The target is a bacterial BMC domain-containing protein.

Target sequence: MAEQALGLVETLGFVGAVEAGDAALKAARVELKGYELATGGLVTVEIVGGVGAVQAAVEAGATAASQVGQLVSKHVIPRPHEELSKILKKQDKATKPPAEAPETHDDLKRMTVPQLRKLARSTKGIGATGRQISDMRKSDLLERIRTARQKG

Starting binder: GLERLEELEEELMELYGMDLGEREFMRRLRRILRDVDQTMYDIREDYRRNGGPSEEEMEEFMDLQMENLYMAFASLLEHRRRNQ

The two are predicted to dock like this:
């Protein structure tokens, strides 16, 4: 499939973004490429499809976001450049932990406890629930992550 | 506070394992996310009222909490999308 138009609806917080995405899907034949988080609590929903469909979806999404939350911006990019498409594909991995997670024990030791909890939750084979991870001390997190990585 | 955000993250992960129709899934998701947004607001107001860390330090802390919730949220939505 050739690259299509890209629609962006940016909101403050999660509720507006989810409502924008739902309204966009109902308003036109488009797909949600995903949601992106930026600093300051900004959440952007990404919409792809034909130019006309994306325009209609973005308008509907922005309207819905304004009614339940705080709309910050909306944009339509009719024909994203090929390099932009590559950037967008890299952003699709935002739902996964960074693939560039620390590779050595010393790198892990420099991480904060919240960073380690985030890494542990995204580590396949960690063998712990989210509640258990929240209760672990730093040394426990380091050992659990190391063990899971060895099994992989 | 922070404990409430941890509870809400767990609620998102519980939703991951539930076999729900689209309407019920969205209803629960919207409720959880509304509570997240409200809790984030309440934490900021408490910091302002009680003289917490500097504005920069507070914003960095809040950005980290948003990142944690975002990871759960994005994973949940991707899982649902792949299974429809």
């Amino acid at each position: 499939m050739a690259e299509q138009a890209l629609g962006l609806v940016e909101t403050l917080g999660f509720v507006g973004a989810v409502e924008a995405g739902d309204a966009a899907l109902k308003a036109a034949r488009v797909e949600l490429k995903g949601y992106e988080l930026a600093t300051g609590g900004l959440v952007t929903v990404e919409i792809v499809g034909g130019v006309g469909a994306v325009q209609a979806a973005v308008e509907a999404g922005a309207t819905a976001a304004s009614q339940v939350g705080q709309l910050v911006s909306k944009h339509v990019i009719p024909r994203p450049h090929e390099e932009l498409s590559k950037i967008l594909k890299k952003q699709d991995k935002a739902t996964k932990p960074p693939a560039e997670a620390p590779e050595t024990h010393d790198d892990l030791k420099r991480m904060t406890v919240p960073q380690l909890r985030k890494l542990a939750r995204s580590t396949k084979g960690i063998g712990a629930t989210g509640r258990q991870i929240s209760d672990m001390r730093k040394s426990d997190l380091l050992e659990r992550i190391r063990t899971a990585r060895q099994k992989g | 506070g922070l404990e409430r955000l941890e509870e809400l993250e767990e609620e998102l992960m519980e939703l991951y394992g539930m076999d729900l129709g689209e309407r019920e899934f969205m209803r629960r998701l919207r409720r959880i996310l509304r509570d997240v947004d409200q809790t984030m607001y309440d934490i900021r107001e408490d910091y302002r009222r009680n003289g917490g860390p500097s504005e920069e330090e507070m914003e960095e802390f809040m950005d980290l909490q948003m990142e944690n919730l975002y990871m759960a949220f994005a994973s949940l939505l991707e899982h649902r999308r792949r299974n429809q």

All structures and binding effects below are computed rather than measured, so they may be mistaken.

The first step makes E10S and M71T in the starting binder, our initial template. E10, on helix 1, has no lasting contact with the target, while M71, on helix 3, grazes target T95 and K118. The pair is predicted to be harmless, and the template stays. Neither new residue engages the target, and the binder shifts, taking its Y70 off target E36. The methionine's light contacts seem dispensable.

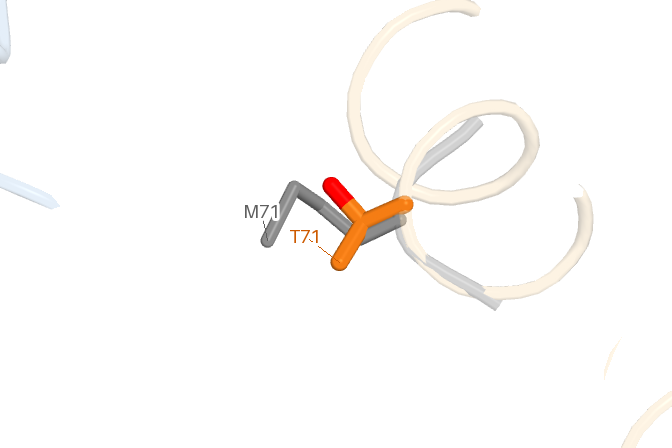
M71T with the old binder laid onto the new pose, old side chain gray and new orange; target residues, blue in close-ups, are too distant to appear here. Each close-up shows one of several predicted models, with close polar atoms joined by dashes; some don't hold up in repeat predictions, and the text doesn't count them.

Next come Y70F and S75T on helix 3. Y70 lies against target F14, Y35, E36 and L37 and hydrogen bonds to the Y35 backbone, whereas S75 is off the interface. These changes are predicted to strengthen binding, and both enter the template. F70 keeps the packing and adds target T95, although the hydrogen bond is gone and the shifted pose loses the salt bridge from binder E67 to target K118. The ring probably matters more than its hydroxyl, but T75 may share the credit.

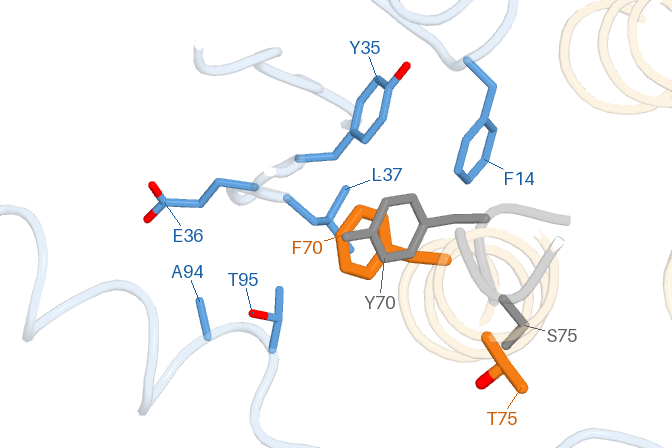
Y70F and S75T, with target F14, Y35, E36, L37 and T95.

M13E and M66Y replace two methionines, one touching target P114 and the other target F14, L37 and G41. The combination is predicted to be helpful and becomes the template. The pose adjusts, with E13 free of the target and Y66 keeping the same neighbors. An aromatic ring may fill this hydrophobic patch better, and glutamate may suit an exposed spot on helix 1; their effects cannot be separated.

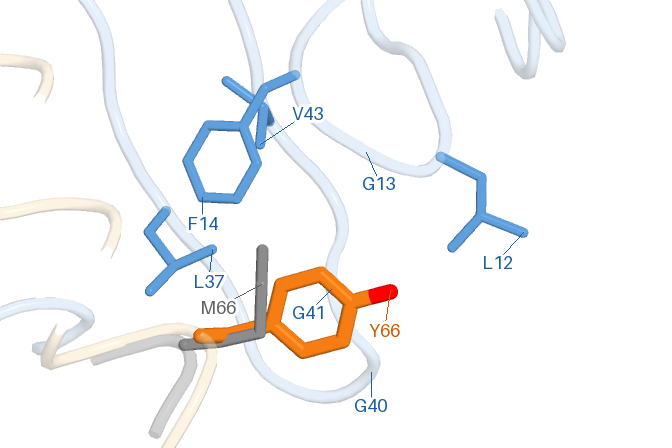
M66Y among target residues including F14, L37 and G41.

L33F and F73L swap side chains between helices 2 and 3. L33 rests on target F14, V15 and V18, and F73 on target F14, V18 and Y35. The swap is predicted to weaken binding greatly and is dropped. No reliable pose emerges, so contacts cannot explain it, though hydrophobicity without the matching shape appears insufficient.

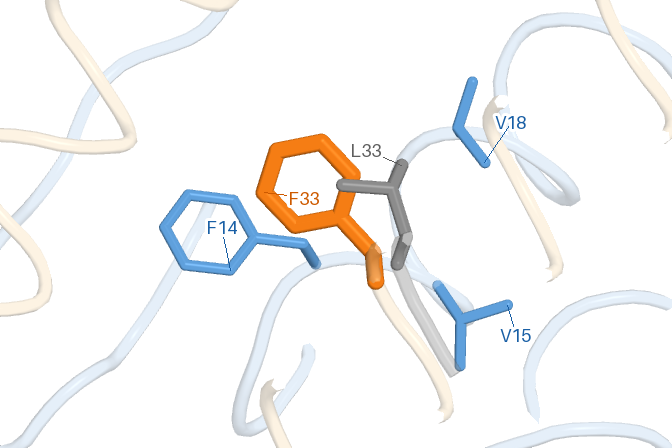
L33F laid onto the earlier pose, beside target F14, V15 and V18.

The same two binder residues, which share target F14 and V18, now change through L33N and F73Q. This is predicted to be very harmful, leaving the template as it is. The binder sits differently: N33 reaches target F14 and V15 but misses V18, and Q73 only skims F14 and V18. Polar amides are probably poor cover for this greasy surface.

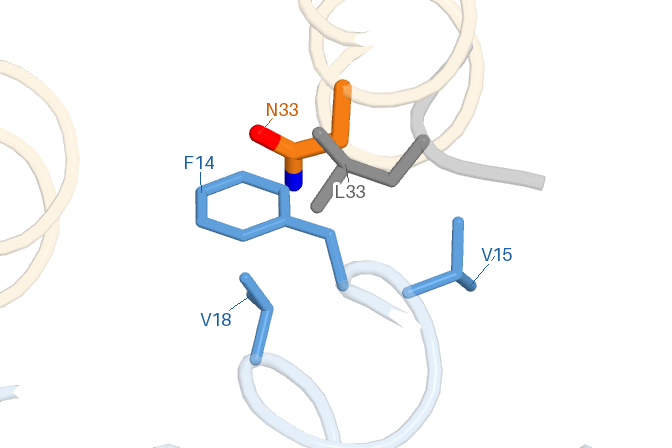
L33N with target F14, V15 and V18.

Another step pairs E10D, away from the interface, with M26K on helix 2, where methionine leans on target D22. Binding is predicted to weaken sharply, and neither change is kept. In a different pose, the new lysine forms salt bridges with target E19 and D22 but also approaches the target's own K26. Repulsion or lost methionine packing may outweigh the new charge pairs, and aspartate could also destabilize helix 1.

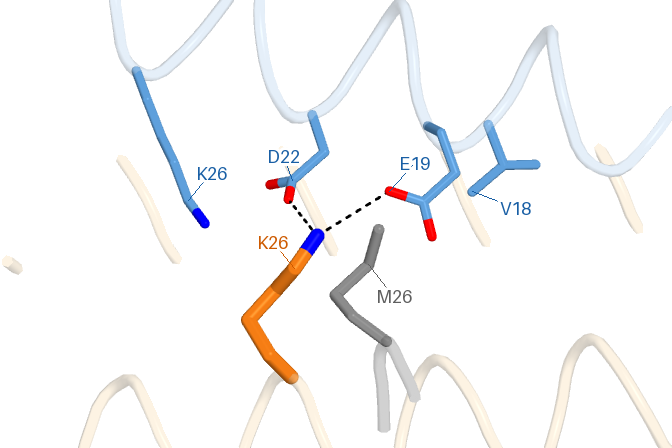
Binder M26K with target V18, E19, D22 and K26.

R30A and R34M remove two arginines from helix 2. R30 lies along target E19 and forms salt bridges with E19 and D22, close to target K26; R34 just brushes target V15. The changes are predicted to be strongly harmful and are discarded. In the shifted pose M34 settles against V15, while A30 hardly reaches V15 and E19. Losing a large side chain at binder position 30 plausibly leaves this target helix poorly covered.

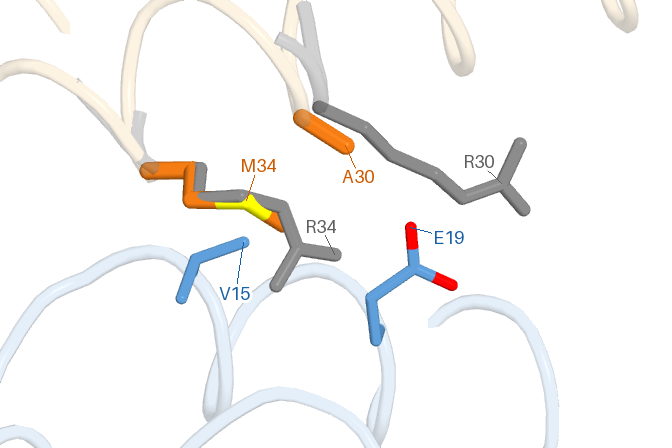
R30A and R34M with target V15 and E19, the old binder laid onto the new pose.

On helix 3, E67L replaces a glutamate in faint contact with target L37, and L77W a leucine against target Y35. Predicted binding is essentially unchanged, so the template stands. The binder shifts, L67 meets L37 more fully, and W77 covers target G34 as well as Y35. Extra hydrophobic contact here apparently brings no automatic gain.

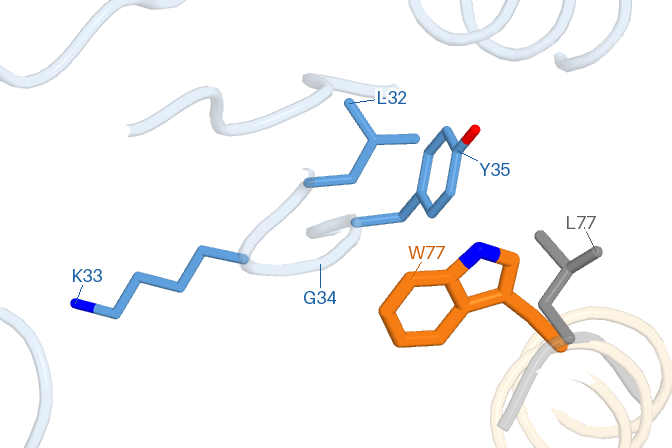
L77W with target L32, K33, G34 and Y35, the old binder overlaid on the new pose.

L64W changes a residue outside the interface, and Y66L the ring lying on target F14, L37 and G41. Together they are predicted to weaken binding considerably and are not retained. The binder adopts another pose, with W64 still unengaged and L66 touching target Y35 and L37, with a backbone hydrogen bond to Y35. Branched leucine may fit the site between F14 and G41 less well than methionine or tyrosine.

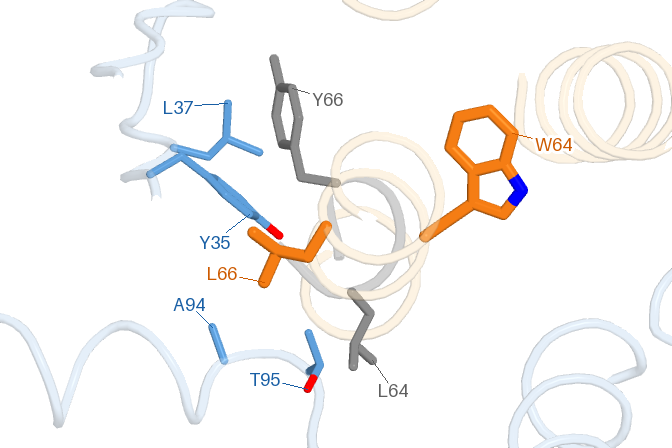
Y66L and L64W with target Y35, L37, A94 and T95, the old binder placed on the new pose.

The next changes are N68Q and F70I. N68 has no regular target partner, whereas F70 spans target F14, Y35, E36 and L37. The step is predicted to be very harmful and is set aside. The binder cannot be placed with confidence, so any reason is tentative, but isoleucine lacks the flat face shared by tyrosine and phenylalanine.

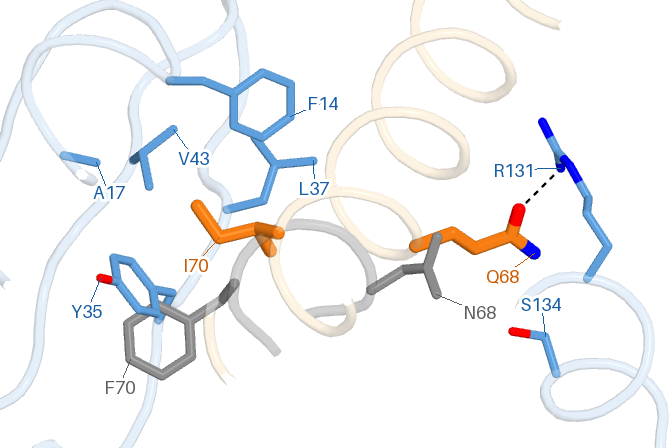
F70I and N68Q, with target residues including F14, Y35 and L37.

M26N shortens the side chain resting on target D22, and L64D puts a charge at a position without target contact. A large weakening of binding is predicted, and the template is unchanged. There is no dependable pose to interpret. Lost methionine packing could contribute, as could aspartate's poor fit within a helix.

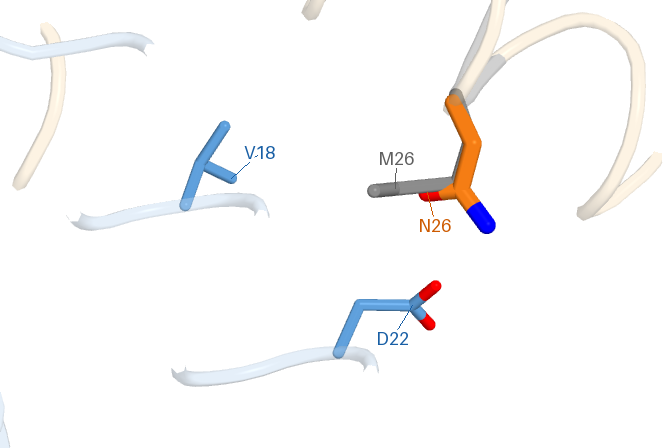
M26N laid onto the earlier pose, near target V18 and D22.

With R30Q and F73P, the binder exchanges the arginine paired with target E19 and D22 and the ring against target F14, V18 and Y35. This variant is predicted to bind far more weakly and goes no further. Its placement is uncertain. Proline is a likely culprit, since it removes the aromatic ring and tends to break helices, but R30Q is not tested alone.

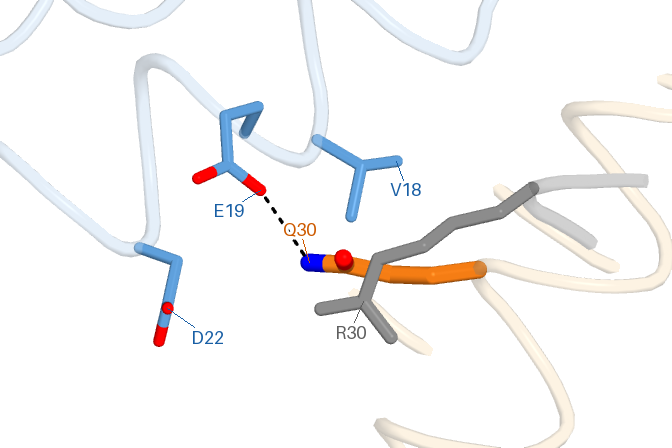
R30Q with target V18, E19 and D22.

L33F and Y66P alter two neighbors of target F14: L33 also touches target V15 and V18, and Y66 target L37 and G41. The pair is predicted to be severely harmful and is rejected. F33 holds F14 and V18, while P66 has only a backbone hydrogen bond to target Y35. As the pose shifts, binder R30 loses its salt bridge to target D22, and binder D63 its hydrogen bond to target G40. New contacts, including binder M40 on F14, apparently cannot offset the lost packing and a probably distorted helix 3.

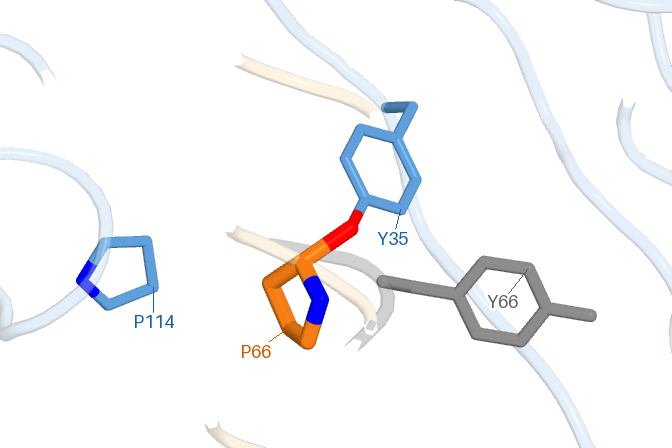
Y66P with target Y35 and P114, the old binder laid onto the new pose.

E10Q and L64R both affect binder residues with no persistent target contact. They are predicted to be harmless, without displacing the template. Neither new side chain finds a partner, which suggests these positions can accept polar, helix-friendly replacements.

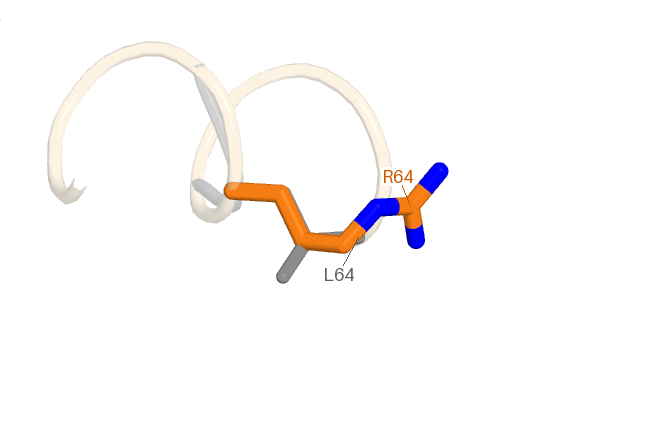
L64R, the old binder overlaid on the new pose, with no target residue near enough to draw.

R30F replaces the arginine bridging target E19 and D22, alongside M71T at a position now clear of the target. The predicted effect is neutral, and the template keeps its arginine. F30 lies against target V18 and E19, while a shift separates binder M26 from target D22 and binder L33 from target V15. Packing by a large ring can apparently stand in for the salt bridges.

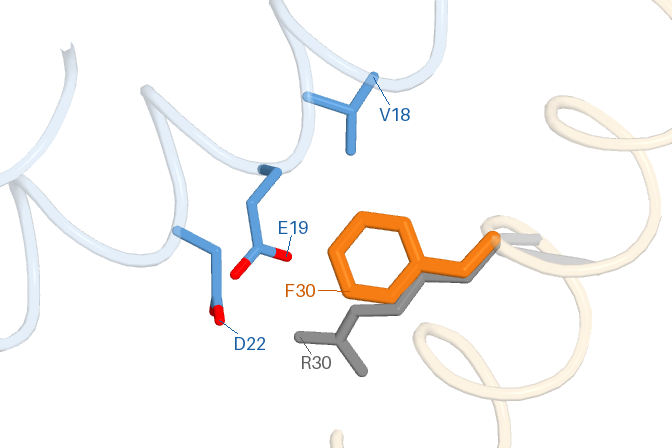
R30F with target V18, E19 and D22, the old binder placed on the new pose.

L69I and L77M change two leucines on helix 3 that contact target F14 and Y35, respectively. The step is predicted to strengthen binding, and both changes join the template. Each new residue keeps its predecessor's partner, so the contacts do not explain the gain. A subtly better fit at either aromatic ring is possible.

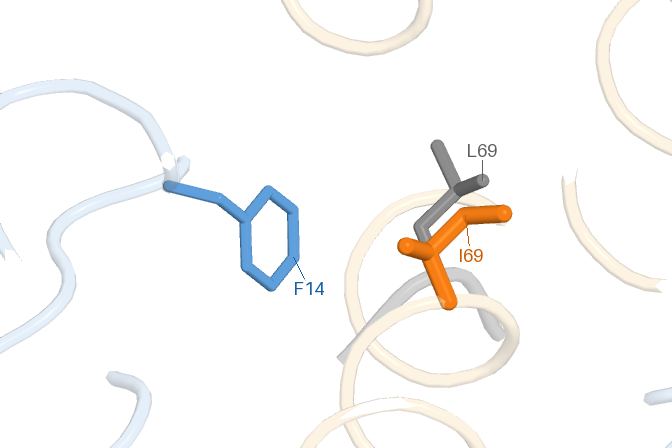
L69I beside target F14.

E9W and N68M put hydrophobic side chains at two binder positions that make no stable target contact. Binding is predicted to stay about level, and the template is retained. The pose is different, with W9 grazing target K118 and M68 reaching target F14. Whatever these contacts add may be offset by the rearrangement.

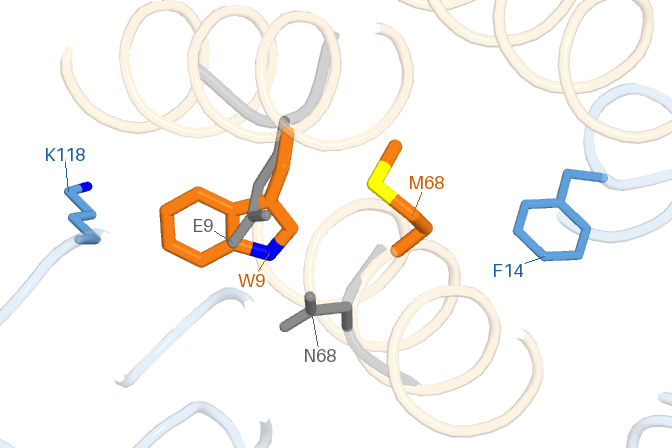
N68M and E9W with target F14 and K118, the old binder laid onto the new pose.

E67L and F70L replace the glutamate on target L37 and the ring across target F14, Y35, E36 and L37. The changes are predicted to weaken binding markedly and are left out. The binder shifts, L67 moves to target K96 and P97, and L70 loses E36 while keeping its other partners. Since E67L is tolerated alongside L77W, the missing ring is the likelier cause.

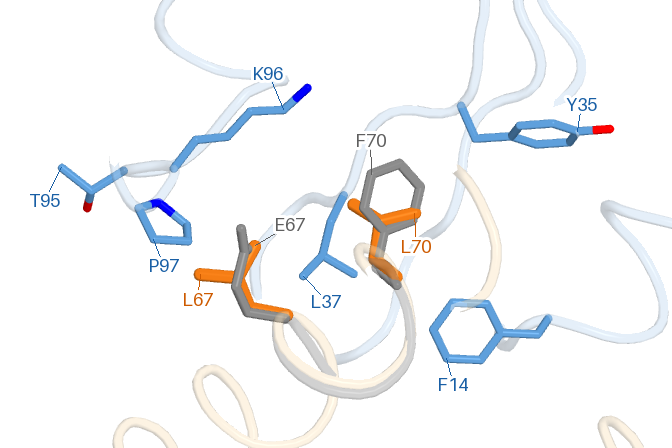
F70L and E67L with target F14, Y35, L37, K96 and P97, the old binder overlaid on the new pose.

The best design carries M13E, M66Y, L69I, Y70F, S75T and L77M. It is predicted to bind far better than the start, with a confidently modelled interface.

Final binder: GLERLEELEEELEELYGMDLGEREFMRRLRRILRDVDQTMYDIREDYRRNGGPSEEEMEEFMDLQYENIFMAFATLMEHRRRNQ

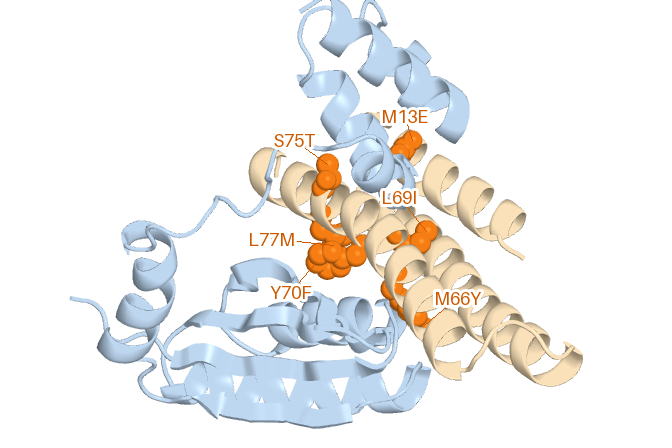
The whole final complex, target pale blue and binder pale orange, with side chains that differ from the start as orange spheres.

For this target, the predictions favor a closely fitted hydrophobic surface around its F14, extending to its V18, Y35 and L37. Binder helix 2 supplies L29, L33 and V36, and helix 3 supplies Y66, I69, F70, F73 and M77. The favored pattern is aromatic at binder positions 66, 70 and 73, with leucine at 33 and medium-sized hydrophobic residues at 69 and 77. Because the changes come in pairs, these individual preferences are inferences.

Around that core, binder D37 hydrogen bonds to the backbone of target F14 and V15, and binder D63 to that of target G40, though neither aspartate is varied. Facing target E19 and D22, the predictions favor methionine at binder position 26 and a large residue at 30, either arginine or phenylalanine. They disfavor prolines in helix 3, polar residues in the hydrophobic core and aliphatic replacements for its rings, and they show no benefit from simply adding bulk at the edges.